Engineer: The target is a DUF59 domain-containing protein.

Target sequence: MLTCNYPPEALKNKIFEEISNIRDPESGQTLREKKLIDYIHINDENVAVVFGPPNKFSLKSTCVYIGKKIKQIIIKVCPGKKIKVTIRHHKYEDEINNIISKS

Starting minibinder: MSFEERKEEIKRLVRQEAAKQRIPKAIADMVMSQVKESLRHAEDFEDLDFIASSAIGFIRNYAAQ

Analyst: The structures, and each verdict on whether a change strengthens, weakens or preserves binding, are computed rather than measured.

Engineer: What does F58H, in the binder's third helix, do?

Analyst: The modelled interface deteriorates sharply. The binder's Phe58 rests against the target's Pro25 and Leu59, whereas histidine reaches only Leu59. Binder Asn61 picks up contacts with Pro25, but they do not compensate. A smaller, more polar ring probably suits this hydrophobic patch poorly. The starting design remains the baseline, the best so far, on which each step is built.

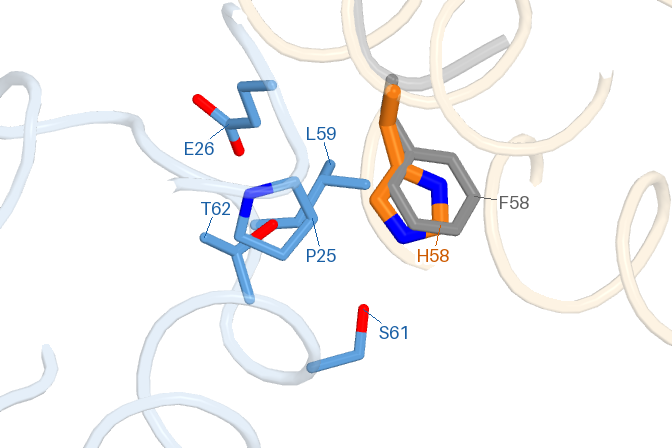
F58H, with the old side chain in gray, the new one in orange, and target residues including Pro25 and Leu59 in blue. Dashes in these pictures mark polar contacts in a single prediction; the discussion ignores those that don't recur across predictions.

Engineer: What about D47L/F50Q, in the same helix?

Analyst: That pair ranks far lower and is dropped. In the baseline, binder Asp47 forms a salt bridge with target Lys56 and touches Phe57, while binder Phe50 lies along the target loop from Asn55 to Phe57. The altered binder cannot be placed reliably, so there are no new contacts to read, and this step cannot divide the blame.

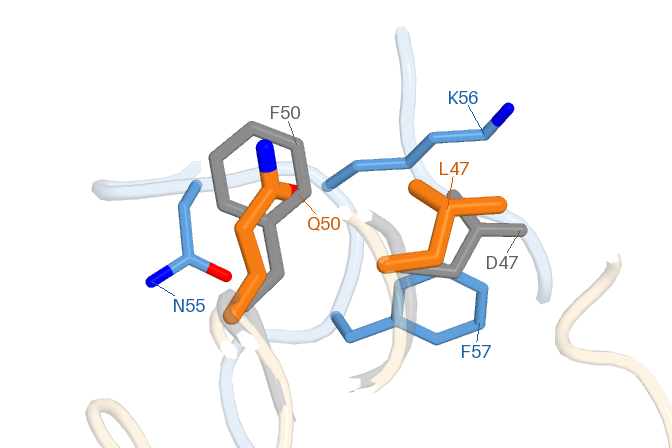
D47L/F50Q beside target residues Asn55, Lys56 and Phe57.

Engineer: And D47I alone?

Analyst: Predicted affinity is much lower, again without a dependable bound structure. Isoleucine cannot pair with the positive charge of target Lys56, which suggests that the salt bridge helps hold the binder in position. Asp47 stays.

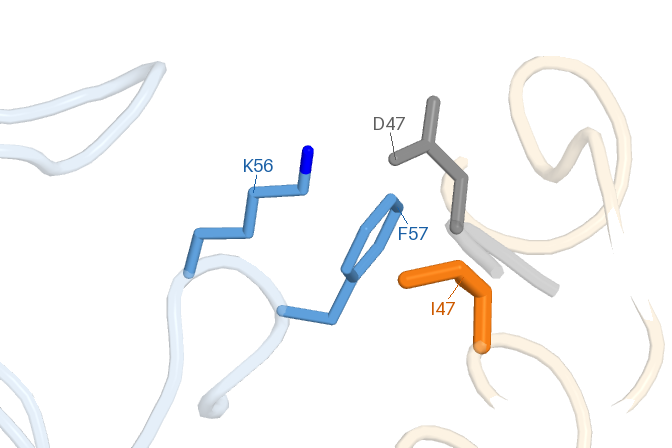
D47I with the target's Lys56 and Phe57.

Engineer: How does F50I fare?

Analyst: It is inferior by the score and is set aside. Isoleucine still touches target Asn55 and Phe57, but loses the contact with Lys56 and the hydrogen bond from its own backbone to Asn55. On the binder's second helix, the polar links from Gln34, Glu37 and His41 to target Ser61, Lys60 and Tyr92, respectively, also disappear. The branched side chain may shift how the whole binder sits.

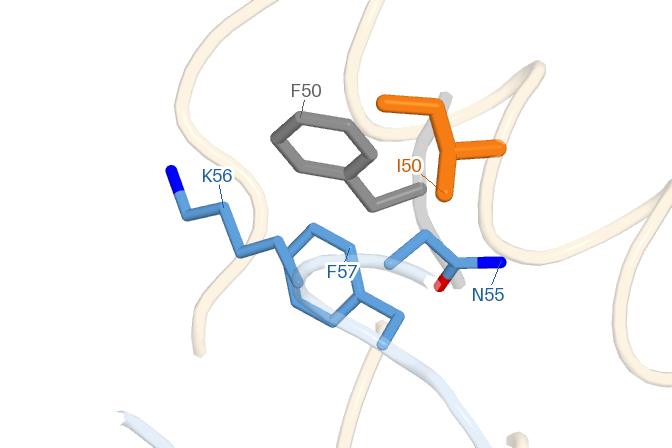
F50I next to Asn55, Lys56 and Phe57 of the target.

Engineer: What happens with A42M, in the loop after the binder's second helix?

Analyst: The ranking is essentially unchanged. Alanine only grazes target Phe57, and methionine settles against it, while binder Asn61 gains contacts with target Pro25. However, binder Ser38 leaves Phe57, and target Tyr92 loses its packing with binder Glu37 and its hydrogen bond with His41. Gains and losses seem to cancel, and Ala42 is retained.

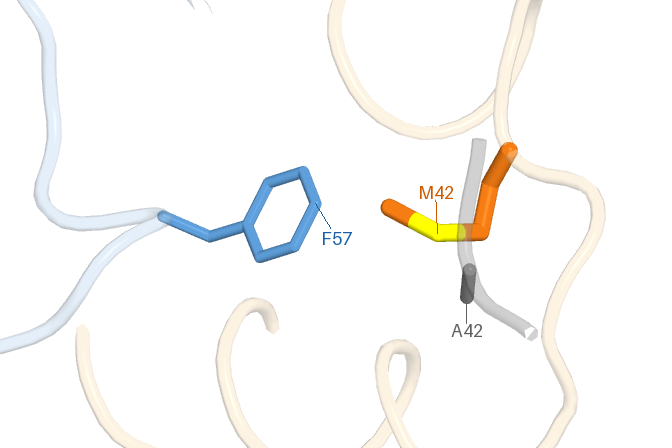
A42M and the target's Phe57.

Engineer: What does E37M do in the second helix itself?

Analyst: It is computed to be unfavorable. The binder's Glu37 forms a salt bridge with target Lys60 and leans on Tyr92. Methionine keeps the tyrosine contact and adds a hydrogen bond to it through the binder backbone, but has no charge to offer the lysine. The charge pair appears to be worth more, so glutamate stays.

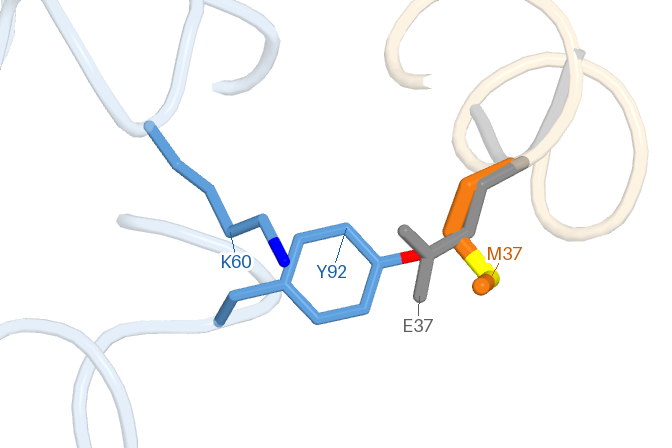
E37M shown with target Lys60 and Tyr92.

Engineer: Back at binder position 50, how does F50S compare?

Analyst: It ranks lower than the baseline and is discarded. Serine touches only target Phe57, giving up the packing on Asn55 and Lys56 and the backbone hydrogen bond to Asn55. It is probably too small to stay seated against that loop.

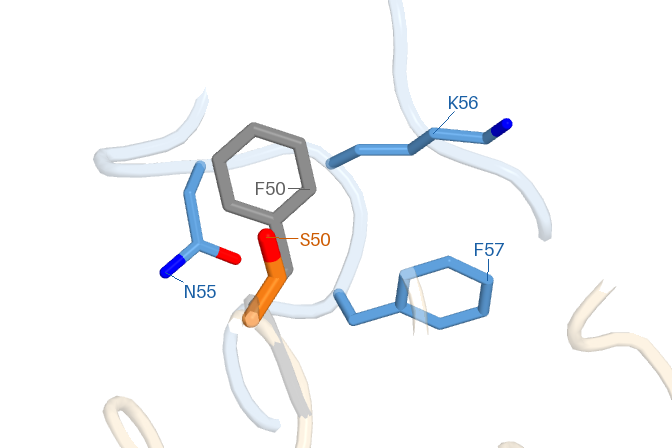
F50S by the target loop carrying Asn55, Lys56 and Phe57.

Engineer: And F50D?

Analyst: The modelled interface improves, and F50D enters the baseline. Aspartate gives up phenylalanine's contact with target Lys56, but still touches Asn55 and Phe57 and keeps the backbone hydrogen bond to Asn55 that isoleucine and serine both lose. The contacts alone do not explain a gain over phenylalanine. A negative charge may suit the neighborhood of Lys56, although no salt bridge appears from this position.

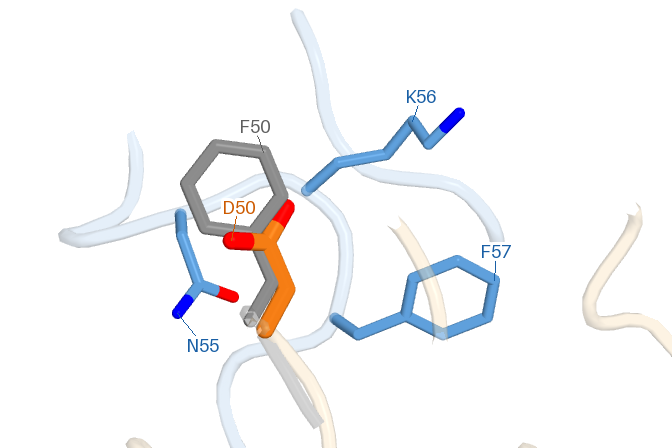
F50D with target residues Asn55, Lys56 and Phe57.

Engineer: On that baseline, what is the effect of F58M?

Analyst: Predicted affinity is far lower, so Phe58 stays. Methionine touches the same target residues as phenylalanine does here, Pro25, Glu26 and Leu59, so no lost partner accounts for the drop. Taken with the histidine result, it suggests that the patch prefers a broad, rigid, nonpolar ring.

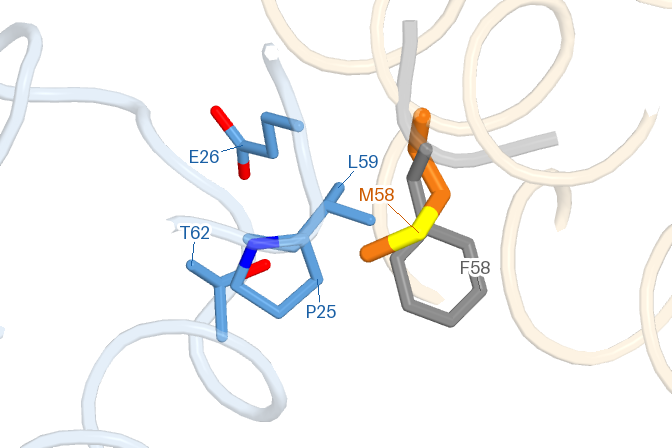
F58M among the target's Pro25, Glu26, Leu59 and Thr62.

Engineer: How does E37L turn out?

Analyst: It is markedly inferior by the score and is not kept. Leucine lies against target Tyr92 but loses the salt bridge to Lys60, and binder Gln34 loses its hydrogen bond to the backbone of target Ser61. The change also removes a negative charge close to the target's Glu95, which might be expected to help. As with methionine, losing the lysine pairing seems to matter more.

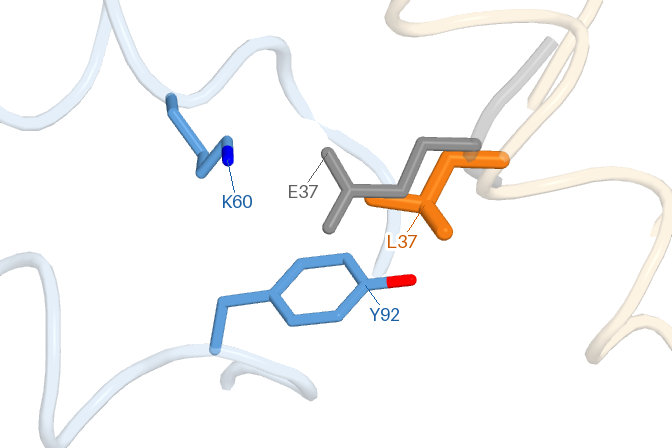
E37L near Lys60 and Tyr92 of the target.

Engineer: What about Q34Y, a turn earlier in the second helix?

Analyst: The design ranks much lower, and Gln34 stays. Glutamine touches target Leu59 and hydrogen-bonds to the backbone of Lys60 and Ser61, as well as to the Ser61 side chain. Tyrosine bonds instead to the backbone of target Phe57 and Ser58, and spreads over those residues, Leu59 and Tyr92. Meanwhile binder Glu37 loses both its salt bridge and its tyrosine contact. The bulky ring plausibly makes its new contacts by displacing a useful neighbor.

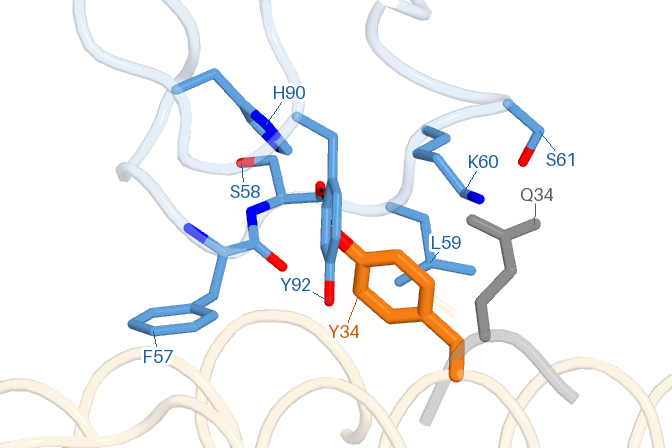
Q34Y with target residues including Phe57, Ser58, Leu59, Lys60, Ser61 and Tyr92.

Engineer: What comes of D47Y?

Analyst: It is computed to be strongly unfavorable and is rejected. No trustworthy bound arrangement emerges, just as when isoleucine or leucine occupies this position. An aromatic ring could in principle stack on target Phe57, but like those residues it lacks the charge for Lys56, the likeliest common cause.

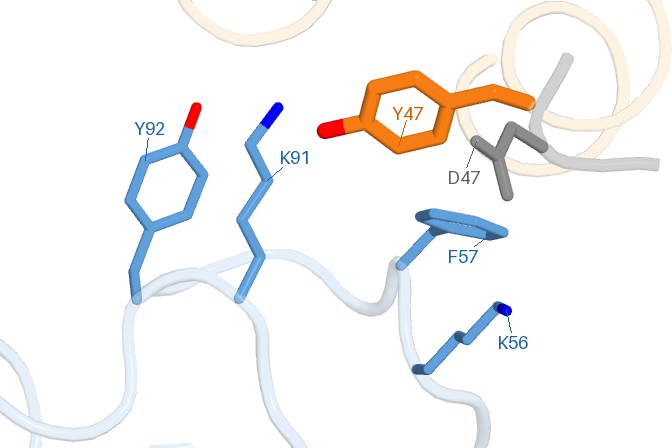
D47Y alongside target Lys56, Phe57, Lys91 and Tyr92.

Engineer: How does D50L/N61V do, with both changes in the third helix?

Analyst: Predicted affinity is higher, and both changes join the baseline. The binder's Leu50 keeps the backbone hydrogen bond to target Asn55 and the packing on Asn55 and Phe57, and restores contact with Lys56. Binder Asn61 touches only target Pro25 in the preceding baseline, whereas valine covers Pro25, Ser27 and Gly28. Fuller nonpolar packing on either target loop could be responsible, and neither change is tested alone.

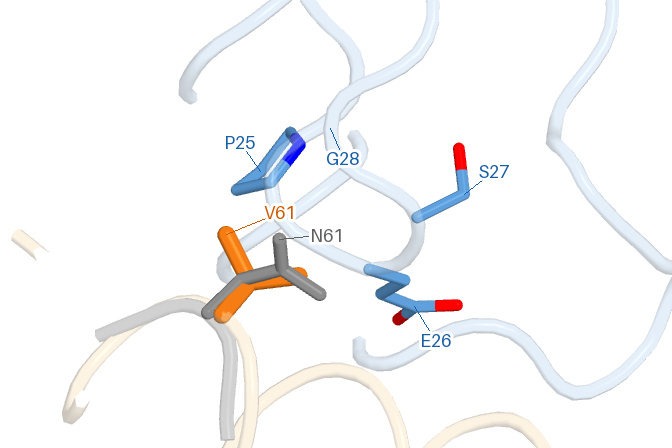
N61V facing the target's Pro25, Glu26, Ser27 and Gly28.

Engineer: Between those positions lies the binder's Ser54. What does S54L do?

Analyst: The modelled interface deteriorates severely, so serine stays. Its hydroxyl can serve as both donor and acceptor, and it hydrogen-bonds to target Glu26 and Asn55. Leucine touches both, along with Phe57, but bonds to neither. Contacts also shift along the second helix, where binder Met30 reaches target Ser61 and binder His41 stops packing against target Tyr92. This spot seems to need a small polar group that links the two target loops.

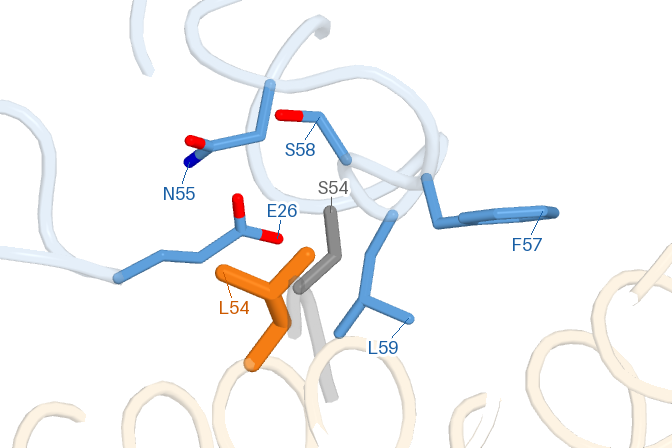
S54L amid target residues including Glu26, Asn55 and Phe57.

Engineer: And H41D, at the end of the second helix?

Analyst: It is superior by the score and is carried forward. Like histidine, aspartate touches target Lys91 and Tyr92 and hydrogen-bonds to the tyrosine. The only added contact is between binder Ser54 and target Ser58, so the contacts say little about the gain. An acid near Lys91 may be electrostatically helpful, though no salt bridge is modelled.

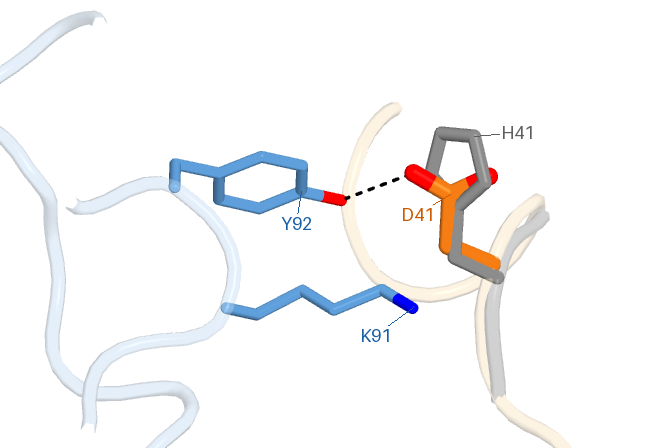
H41D beside the target's Lys91 and Tyr92.

Engineer: What if that side chain grows by a carbon, with D41E?

Analyst: It ranks lower, leaving Asp41 in place. Glutamate still touches target Lys91 and now reaches Phe57, but loses both the packing and the hydrogen bond with Tyr92. Binder Ser54 and Val61 also come away from target Ser58 and Gly28, respectively. Since the charge is the same, the length of the side chain is probably what matters in this comparison.

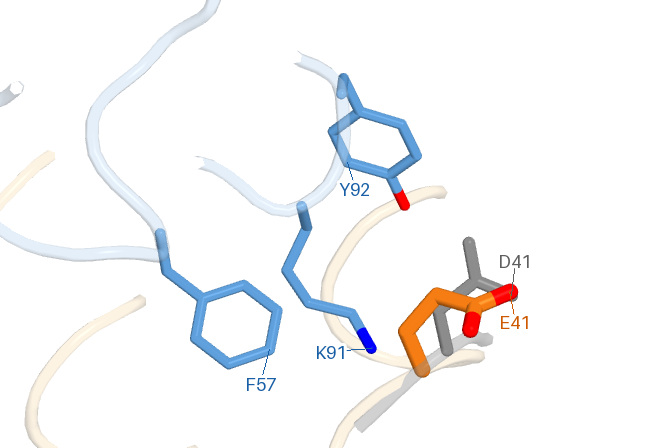
D41E with target Phe57, Lys91 and Tyr92.

Engineer: How does the pair D41Y/D47E compare?

Analyst: Predicted affinity is lower, and neither change is adopted. The binder's Tyr41 rests on target Tyr92 without the hydrogen bond and no longer touches Lys91. Binder Glu47 preserves the salt bridge to target Lys56 and the contact with Phe57. The visible losses point to position 41, but a cost from the longer acid at 47 cannot be excluded.

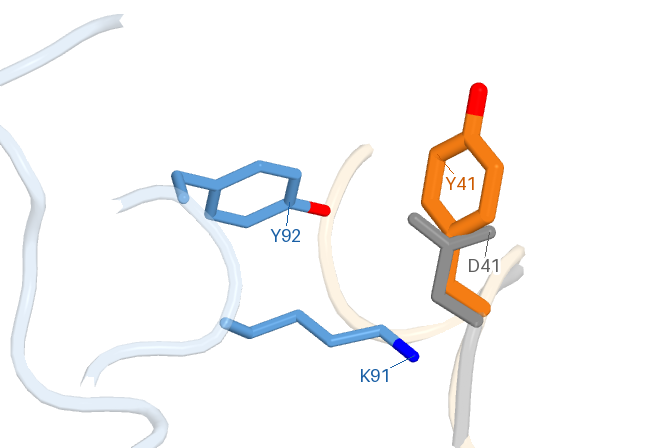
D41Y next to Lys91 and Tyr92 of the target.

Engineer: What does V31I, in the second helix, do?

Analyst: The result is about level with the baseline. Valine and isoleucine alike only brush target Leu59, so the extra carbon seems to find little to do at this edge. Binder Gln34 and Phe58 gain packing with target Lys60 and Glu26, respectively, without a clear benefit. Val31 stays.

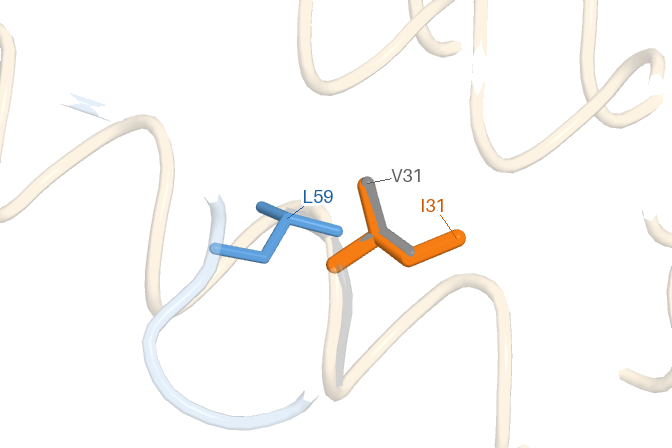
V31I and the target's Leu59.

Engineer: Which design comes out best overall?

Analyst: The one carrying H41D/F50L/N61V relative to the start. It ranks far higher than the starting design, and its interface is predicted with confidence.

Final sequence: MSFEERKEEIKRLVRQEAAKQRIPKAIADMVMSQVKESLRDAEDFEDLDLIASSAIGFIRVYAAQ

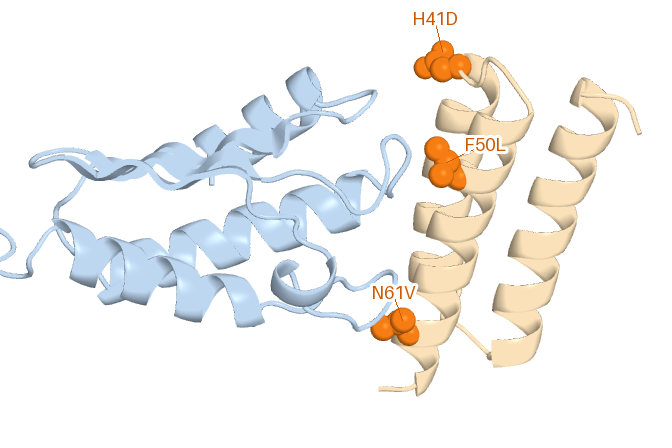
The whole final complex, with the target in pale blue, the binder in pale orange, and the side chains that differ from the start as orange spheres.

Engineer: So what does this target want from a binder?

Analyst: The predictions favor two helices laid across a site made mostly of loops, with acids facing its lysines. Binder Asp47 pairs with target Lys56, and binder Glu37 with target Lys60. At binder position 41 they favor a short aspartate that touches target Lys91 while hydrogen-bonding to Tyr92. They also favor well-fitted neutral polar groups, with binder Gln34 bonding to target Lys60 and Ser61, and the small Ser54 bridging target Glu26 and Asn55.

For packing, the preferred residue at binder position 58 is phenylalanine, over target Pro25 and Leu59, while binder Ser38, Asp47, Leu50 and Ile51 gather around target Phe57. Position 50 accepts quite different side chains, and those that fare best keep its backbone hydrogen bond to target Asn55. Leucine there and valine at 61 are favored as a pair.

The predictions argue against uncharged replacements at binder positions 37 and 47, extra bulk at 34 or 54, histidine or methionine at 58, isoleucine or serine at 50, and a longer acid at 41. Enlarging the peripheral residues at 31 and 42 brings no clear computed gain.